# Mutating a minibinder against an ASCH domain-containing protein

The target is an ASCH domain-containing protein from a Chthoniobacterales bacterium, and the sequence used may be one domain of it.

Target sequence: MDSGSDDDSVALLAIKPRFAEAIIAGRKTVEFRKTRFSQPPRYVVLYASTPIRQIVAYFEVAYIKELTPLGLWRKFRHVGGIEYDEFFQYYGDRSRGCAIVVATVWKLKRPACLGHLHPRGSAPQSFRYLNASSIRRLSERH

Starting binder, 64 residues: MTPEEAFQAFLEAVMRRLGDTAEKRALFLEVRRELKEEGVPFNASAPEDQRAFERWFLSQLRKR

Computed backbone of the complex, before any changes:
């Protein structure tokens, strides 16, 4: 039994620059997603999408909560950094969603292009898992 | 008015506007159960809470 695998779970999330900035600034402490993680990540790496197209930060996950979109809005609306109309447009007709709660955030002093972590990988449409070594590499940049 | 009475009044008002079916009632009550079990605050008399509920509720009805 591999007792260390859950401690190494890292997810790379593609995120709009304004939401990444809100997380870095501490104004947004919850990131909303549509699908459940098969393995809940301990760390999330933030890839800021166009026009930035760089890894700008990572954070430690406090916990993940799965609810209806209504439940997520009512519970987290004050810390989600997203307006009512955009939130419900994001979820559309989905019956479930999840909230990734942010614990500690590290901003990279030197943003990284995706190739520094994954030389042949493309930017994810939503998210993908990374090796635990990715956090060690990124920790050298904050 | 108790929270239960307020929720029931809201449910009945929505059923009057959208048509009263067992499926709609079941969905309405399913969401209420989640809010209660998860300790999520919801004021059935508040227009803001009603608006959020109805927007999500209508989205679920549309896909059916």

The target site spans two helical stretches and the adjoining strand and loops. It offers nonpolar and aromatic side chains, including Leu67, Pro69, Leu70, Tyr84 and Phe88, among polar and charged ones such as Thr68, Arg74, Arg77, Asp85, Asp93 and Arg96.

None of these binders has been made or assayed; all structures and binding effects are predictions. Each design is built from and compared with the best so far, called the incumbent.

## Design 1

Binder mutations Arg51Asn, Ala52Leu and Arg55Tyr, all in helix 3, give a predicted loss. They replace two positive charges and add nonpolar bulk. Neither the start nor this variant is placed reliably on the target, so contacts cannot explain the result.

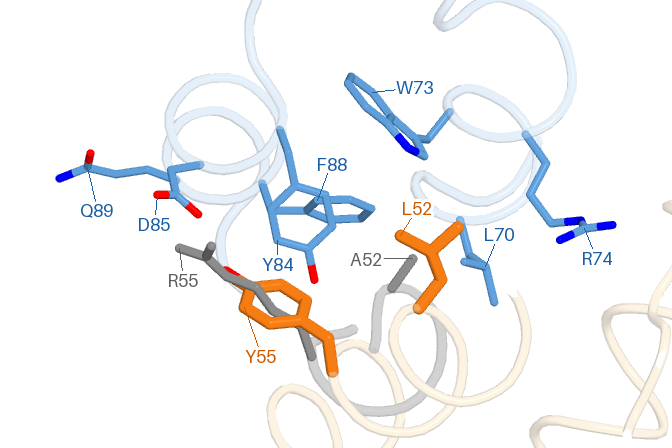
Ala52Leu and Arg55Tyr near target Leu70, Tyr84 and Phe88, with old side chains gray, new ones orange and target residues blue. Here and below, any dashes link polar atoms that lie close in one sampled model; a bond that most other predictions lack is treated as absent in the text.

## Design 2

Arg55Val is expected to reduce affinity. A short, branched side chain replaces a long, charged one, but the binding mode remains unresolved and supplies no reason. The start remains the incumbent.

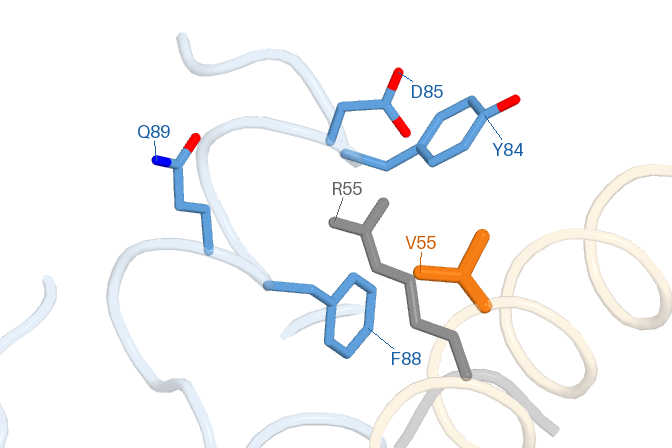
Arg55Val with target Tyr84, Asp85 and Phe88.

## Design 3

Ala44Gly and Arg51Lys come out far ahead in the prediction, making a new incumbent. The binder now takes a defined position, with Lys51 resting against target Tyr84 and hydrogen-bonding to it through the binder backbone. Gly44, in a loop, has no persistent target contact. Glycine may let that loop adopt a more suitable shape, though this design cannot separate the two mutations.

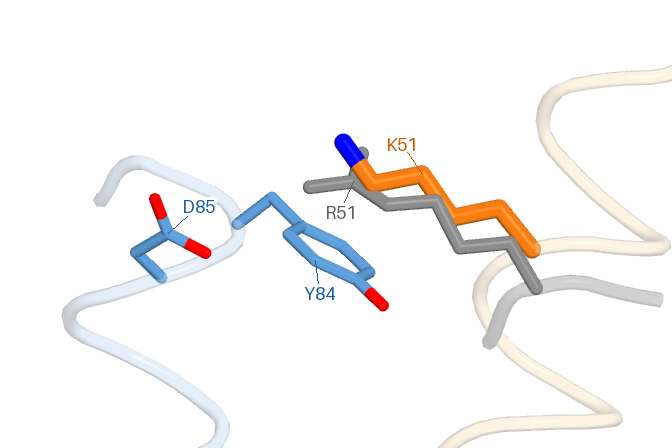
Arg51Lys with target Tyr84 and Asp85.

## Design 4

Leu35Phe, Pro41Met and Glu48Tyr bring a large predicted loss. In the incumbent, Leu35 of helix 2 lies against target Leu70 and Arg74. The backbone of loop residue Pro41 hydrogen-bonds to that arginine, and Glu48 of helix 3 forms a salt bridge with target Arg77. With all three changed, the binder has no dependable placement.

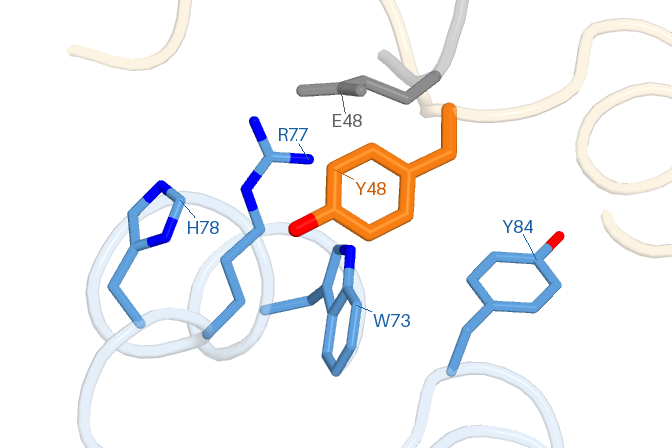
Glu48Tyr, overlaid on the incumbent's pose, with target Trp73, Arg77 and Tyr84.

## Design 5

Leu35Tyr, Val40Leu and Pro41Ile are expected to reduce affinity sharply, and the binding mode becomes uncertain. All three original residues meet target Arg74; Val40 hydrogen-bonds to it through the backbone and also touches target Lys75. Larger side chains may crowd this patch, or losing proline may loosen the loop.

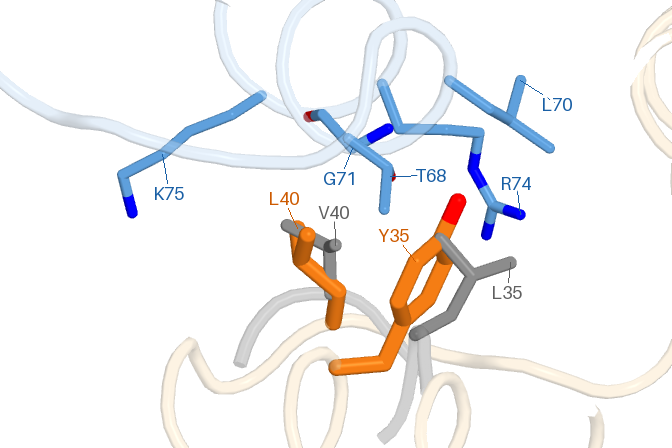
Leu35Tyr and Val40Leu with target Leu70, Arg74 and Lys75.

## Design 6

With Val40His and Arg55Glu, the design falls far behind in the prediction and loses its defined position. The incumbent's Arg55 lies along target Tyr84 and Phe88 and pairs with target Asp85. Glutamate would plausibly repel that aspartate, although histidine could also disturb the loop beside target Arg74.

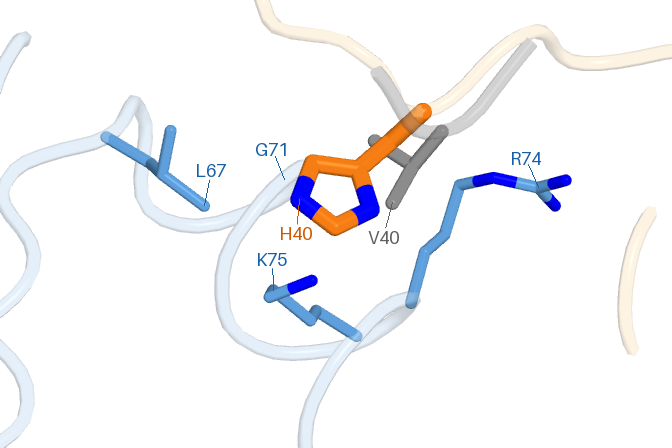
Val40His, overlaid on the incumbent's pose, with target Gly71, Arg74 and Lys75.

## Design 7

Glu34Asp and Ser45Thr yield a predicted loss. In helix 2, the shorter Asp34 gives up glutamate's contact with target Thr68, while loop position 45 makes no lasting contact before or after. Binder Val40 also stops packing against target Arg74. Either mutation could be responsible.

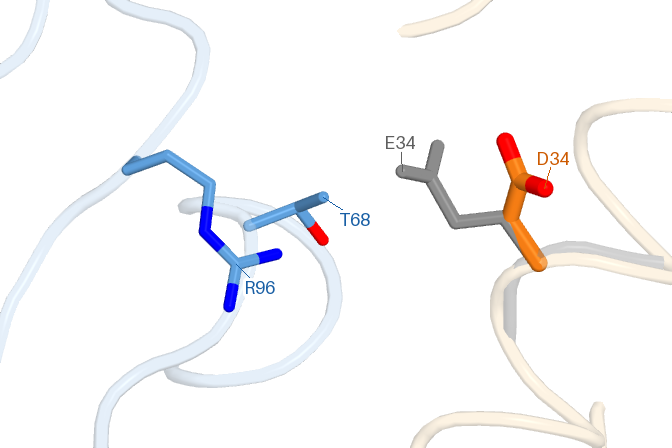
Glu34Asp with target Thr68 and Arg96.

## Design 8

Glu48Gln leaves predicted affinity about unchanged, and the incumbent stays. The salt bridge to target Arg77 fades to a glancing contact, suggesting that this charge is dispensable. Elsewhere, binder Glu34 takes over hydrogen bonding to target Thr68 from binder Glu38 and gains contact with target Leu67.

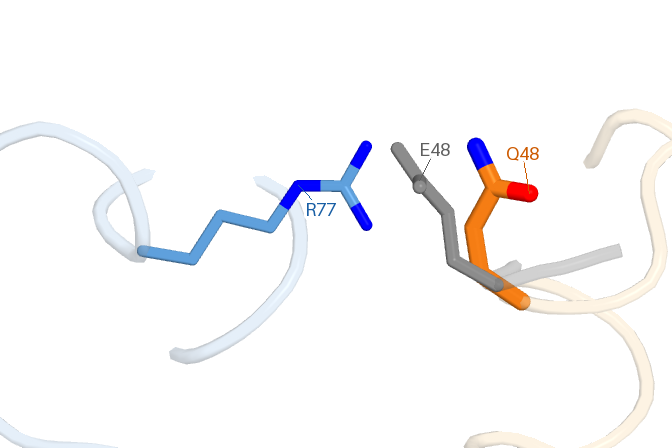
Glu48Gln with target Arg77.

## Design 9

Glu38Phe, in helix 2, produces a large predicted loss. Glutamate hydrogen-bonds to the side chain and backbone of target Thr68 and forms a salt bridge with target Arg96. Phenylalanine keeps the packing against target Leu67 and Thr68 and reaches Gly71, but the polar bonds vanish and the binder shifts. Nonpolar contact appears to be a poor substitute here.

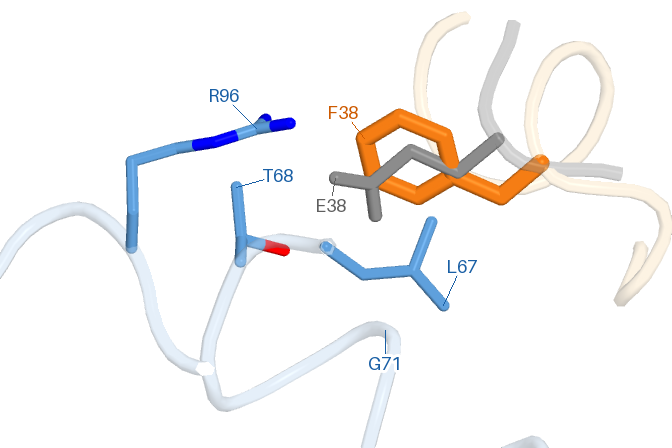
Glu38Phe with target Leu67, Thr68, Gly71 and Arg96.

## Design 10

Trp56His, in helix 3, is expected to reduce affinity greatly. Tryptophan covers target Thr68, Pro69 and Leu70, whereas histidine reaches only Leu70. Binder Ala52 gains contact with target Trp73, but the losses include binder Arg55's contacts with target Tyr84 and Asp85. The smaller, more polar ring probably seats the helix less well.

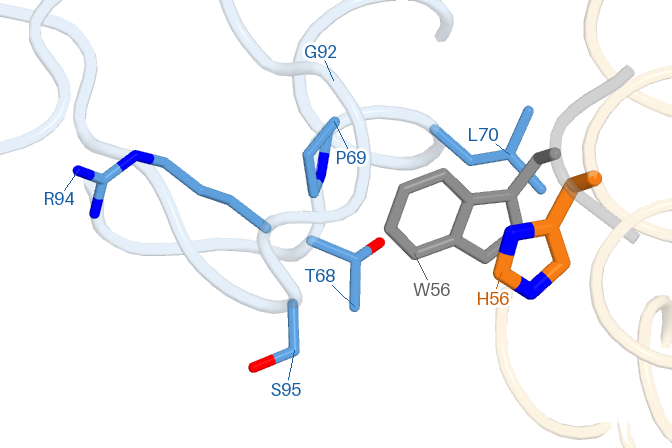
Trp56His with target Thr68, Pro69 and Leu70.

## Design 11

Leu35Phe, Glu48Asp and Phe53Val come out far behind in the prediction, with no reliable binding mode. They enlarge a side chain against target Leu70, shorten the acid that reaches target Arg77, and remove a helix 3 ring that only grazes Leu70. That ring might also support the binder's fold, but the individual effects are unknown.

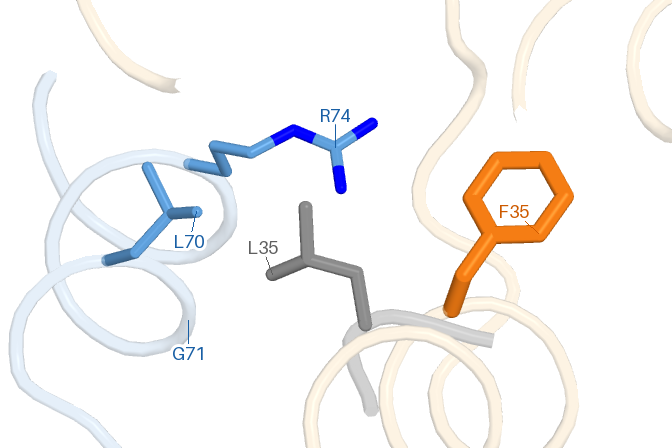
Leu35Phe with target Leu70, Gly71 and Arg74.

## Design 12

Leu35Ala gives a predicted loss. Alanine no longer reaches target Leu70 and only brushes Arg74. Binder Val31 picks up contact with Leu70, and binder Glu34 replaces Glu38 at target Thr68. These adjustments apparently fail to make up for leucine's nonpolar surface.

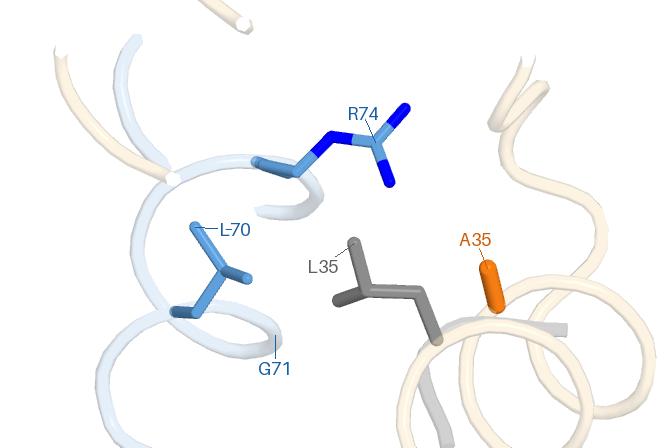
Leu35Ala with target Leu70, Gly71 and Arg74.

## Design 13

Lys51Arg with Trp56Tyr comes out about level in the prediction and is not kept. Arg51 preserves the contacts with target Tyr84, and Tyr56 those with target Thr68, Pro69 and Leu70. Binder Phe53 gains packing against Leu70, and binder Ser59 and Gln60 reach target Asp93, while binder Phe42 loses contact with target Arg74.

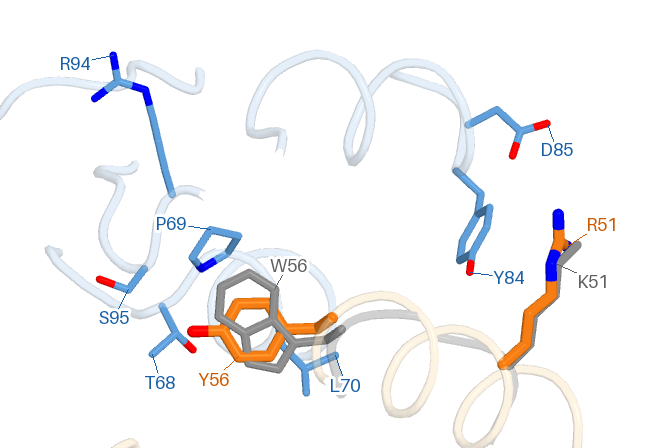
Trp56Tyr and Lys51Arg with target Thr68, Pro69, Leu70 and Tyr84.

## Design 14

Glu48Tyr alone causes a large predicted loss, and the binder can no longer be placed with confidence. Since glutamine is tolerated, the bulky ring is a likelier cause than the missing salt bridge to target Arg77. This mutation could account for Design 4, although its partners there may also be harmful.

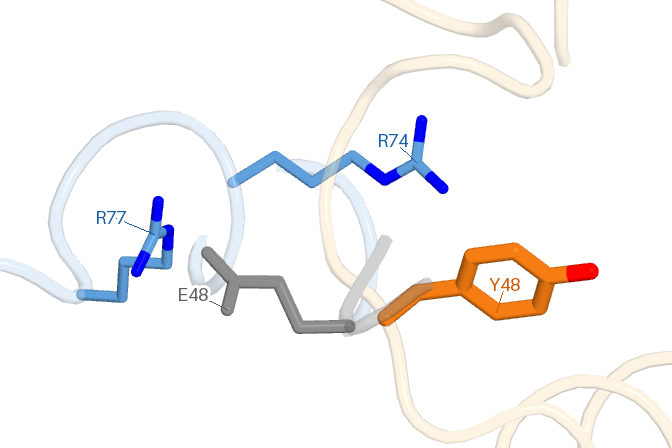
Glu48Tyr with target Arg74 and Arg77.

## Design 15

Arg55Lys is expected to reduce affinity. Lysine still lies against target Tyr84 and Phe88, and binder Ala52 gains contact with Tyr84, but the salt bridge to target Asp85 is gone. Positive charge alone seems insufficient; arginine's reach and broad guanidinium group probably let it engage the rings and the acid together.

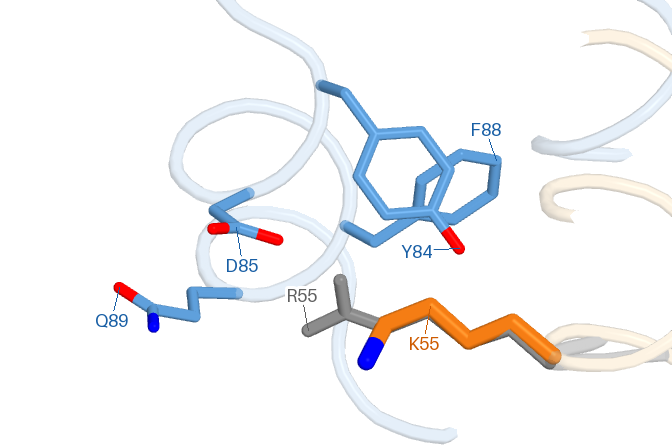
Arg55Lys with target Tyr84, Asp85 and Phe88.

## Design 16

Trp56Tyr alone is expected to enhance affinity, and this design becomes the incumbent. Tyrosine still covers target Thr68, Pro69 and Leu70. Binder Phe53 now packs against Leu70, binder Ser59 meets target Asp93, and binder Gln60 hydrogen-bonds to that aspartate's backbone. Binder Asp49 loses its salt bridge to target Arg77.

The narrower ring may let helix 3 settle closer while keeping the coverage that histidine lacks. Design 13 differs only by Arg51, which suggests a preference for lysine there, though that residue's own contacts do not show why.

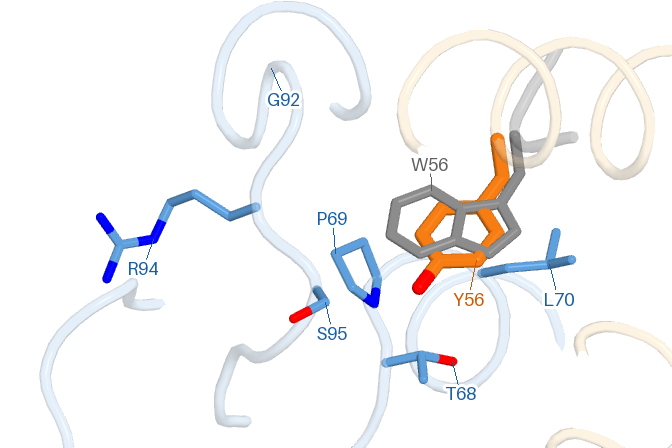
Trp56Tyr with target Thr68, Pro69, Leu70 and Ser95.

## Design 17

Ala9Arg, Arg32Tyr and Glu34Asp deliver a predicted gain and are carried forward. Position 9 in helix 1 and position 32 in helix 2 have no persistent target contact before or after, and position 34 only skims target Thr68. Binder Leu35 loses its packing against target Arg74, while binder Val40 loses its hydrogen bond to Arg74 and its contact with target Lys75.

The contacts do not explain the gain, which might arise within the binder itself. Glu34Asp also appears in the losing Design 7, so its own effect is unclear.

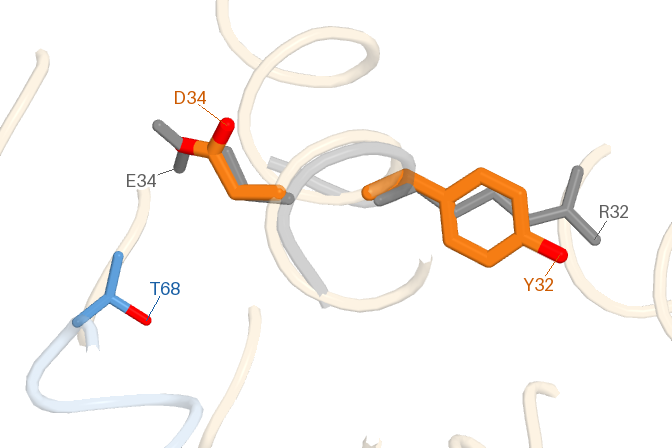
Glu34Asp and Arg32Tyr with target Thr68.

## The resulting binder

Design 17 is the best overall, far ahead of the start in the prediction and with a confidently modelled interface. It carries Ala9Arg, Arg32Tyr, Glu34Asp, Ala44Gly, Arg51Lys and Trp56Tyr.

Final sequence: MTPEEAFQRFLEAVMRRLGDTAEKRALFLEVYRDLKEEGVPFNGSAPEDQKAFERYFLSQLRKR

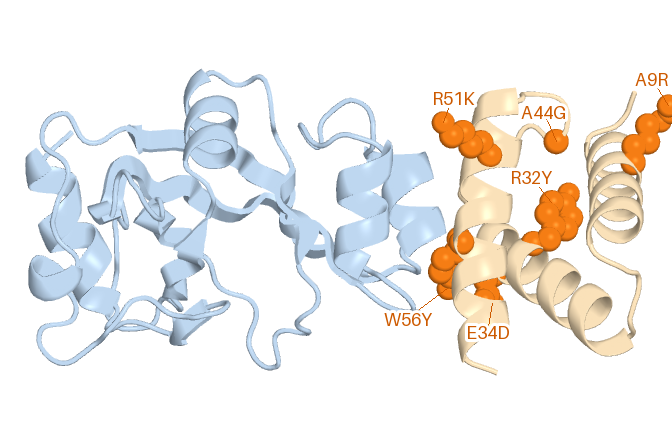
The final complex, with the target pale blue, the binder pale orange and side chains that differ from the start as orange spheres.

## What this target wants

Along binder helix 3, the predictions favor lysine at 51 against target Tyr84, arginine at 55 spanning target Tyr84, Phe88 and Asp85, and tyrosine at 56 over target Thr68, Pro69 and Leu70. Position 48 accepts glutamate or glutamine beside target Arg77. In the final model, binder Asp49 pairs with target Arg74 and Arg77, and binder Gln60 and Lys63 hydrogen-bond to the backbone around target Asp93, though no mutation probes these positions.

In helix 2 and the following loop, the predictions favor leucine at 35 against target Leu70 and glutamate at 38 for target Thr68 and Arg96. Binder Val40 and Pro41 sit beside target Arg74, and the case for keeping them, like that for Gly44, rests on combined mutations.

The changes to avoid, as modelled, are phenylalanine at 38, tyrosine at 48, histidine at 56, alanine at 35 and replacement of Arg55, even by lysine. Aromatic residues at 35 also fare poorly, but appear only alongside other mutations.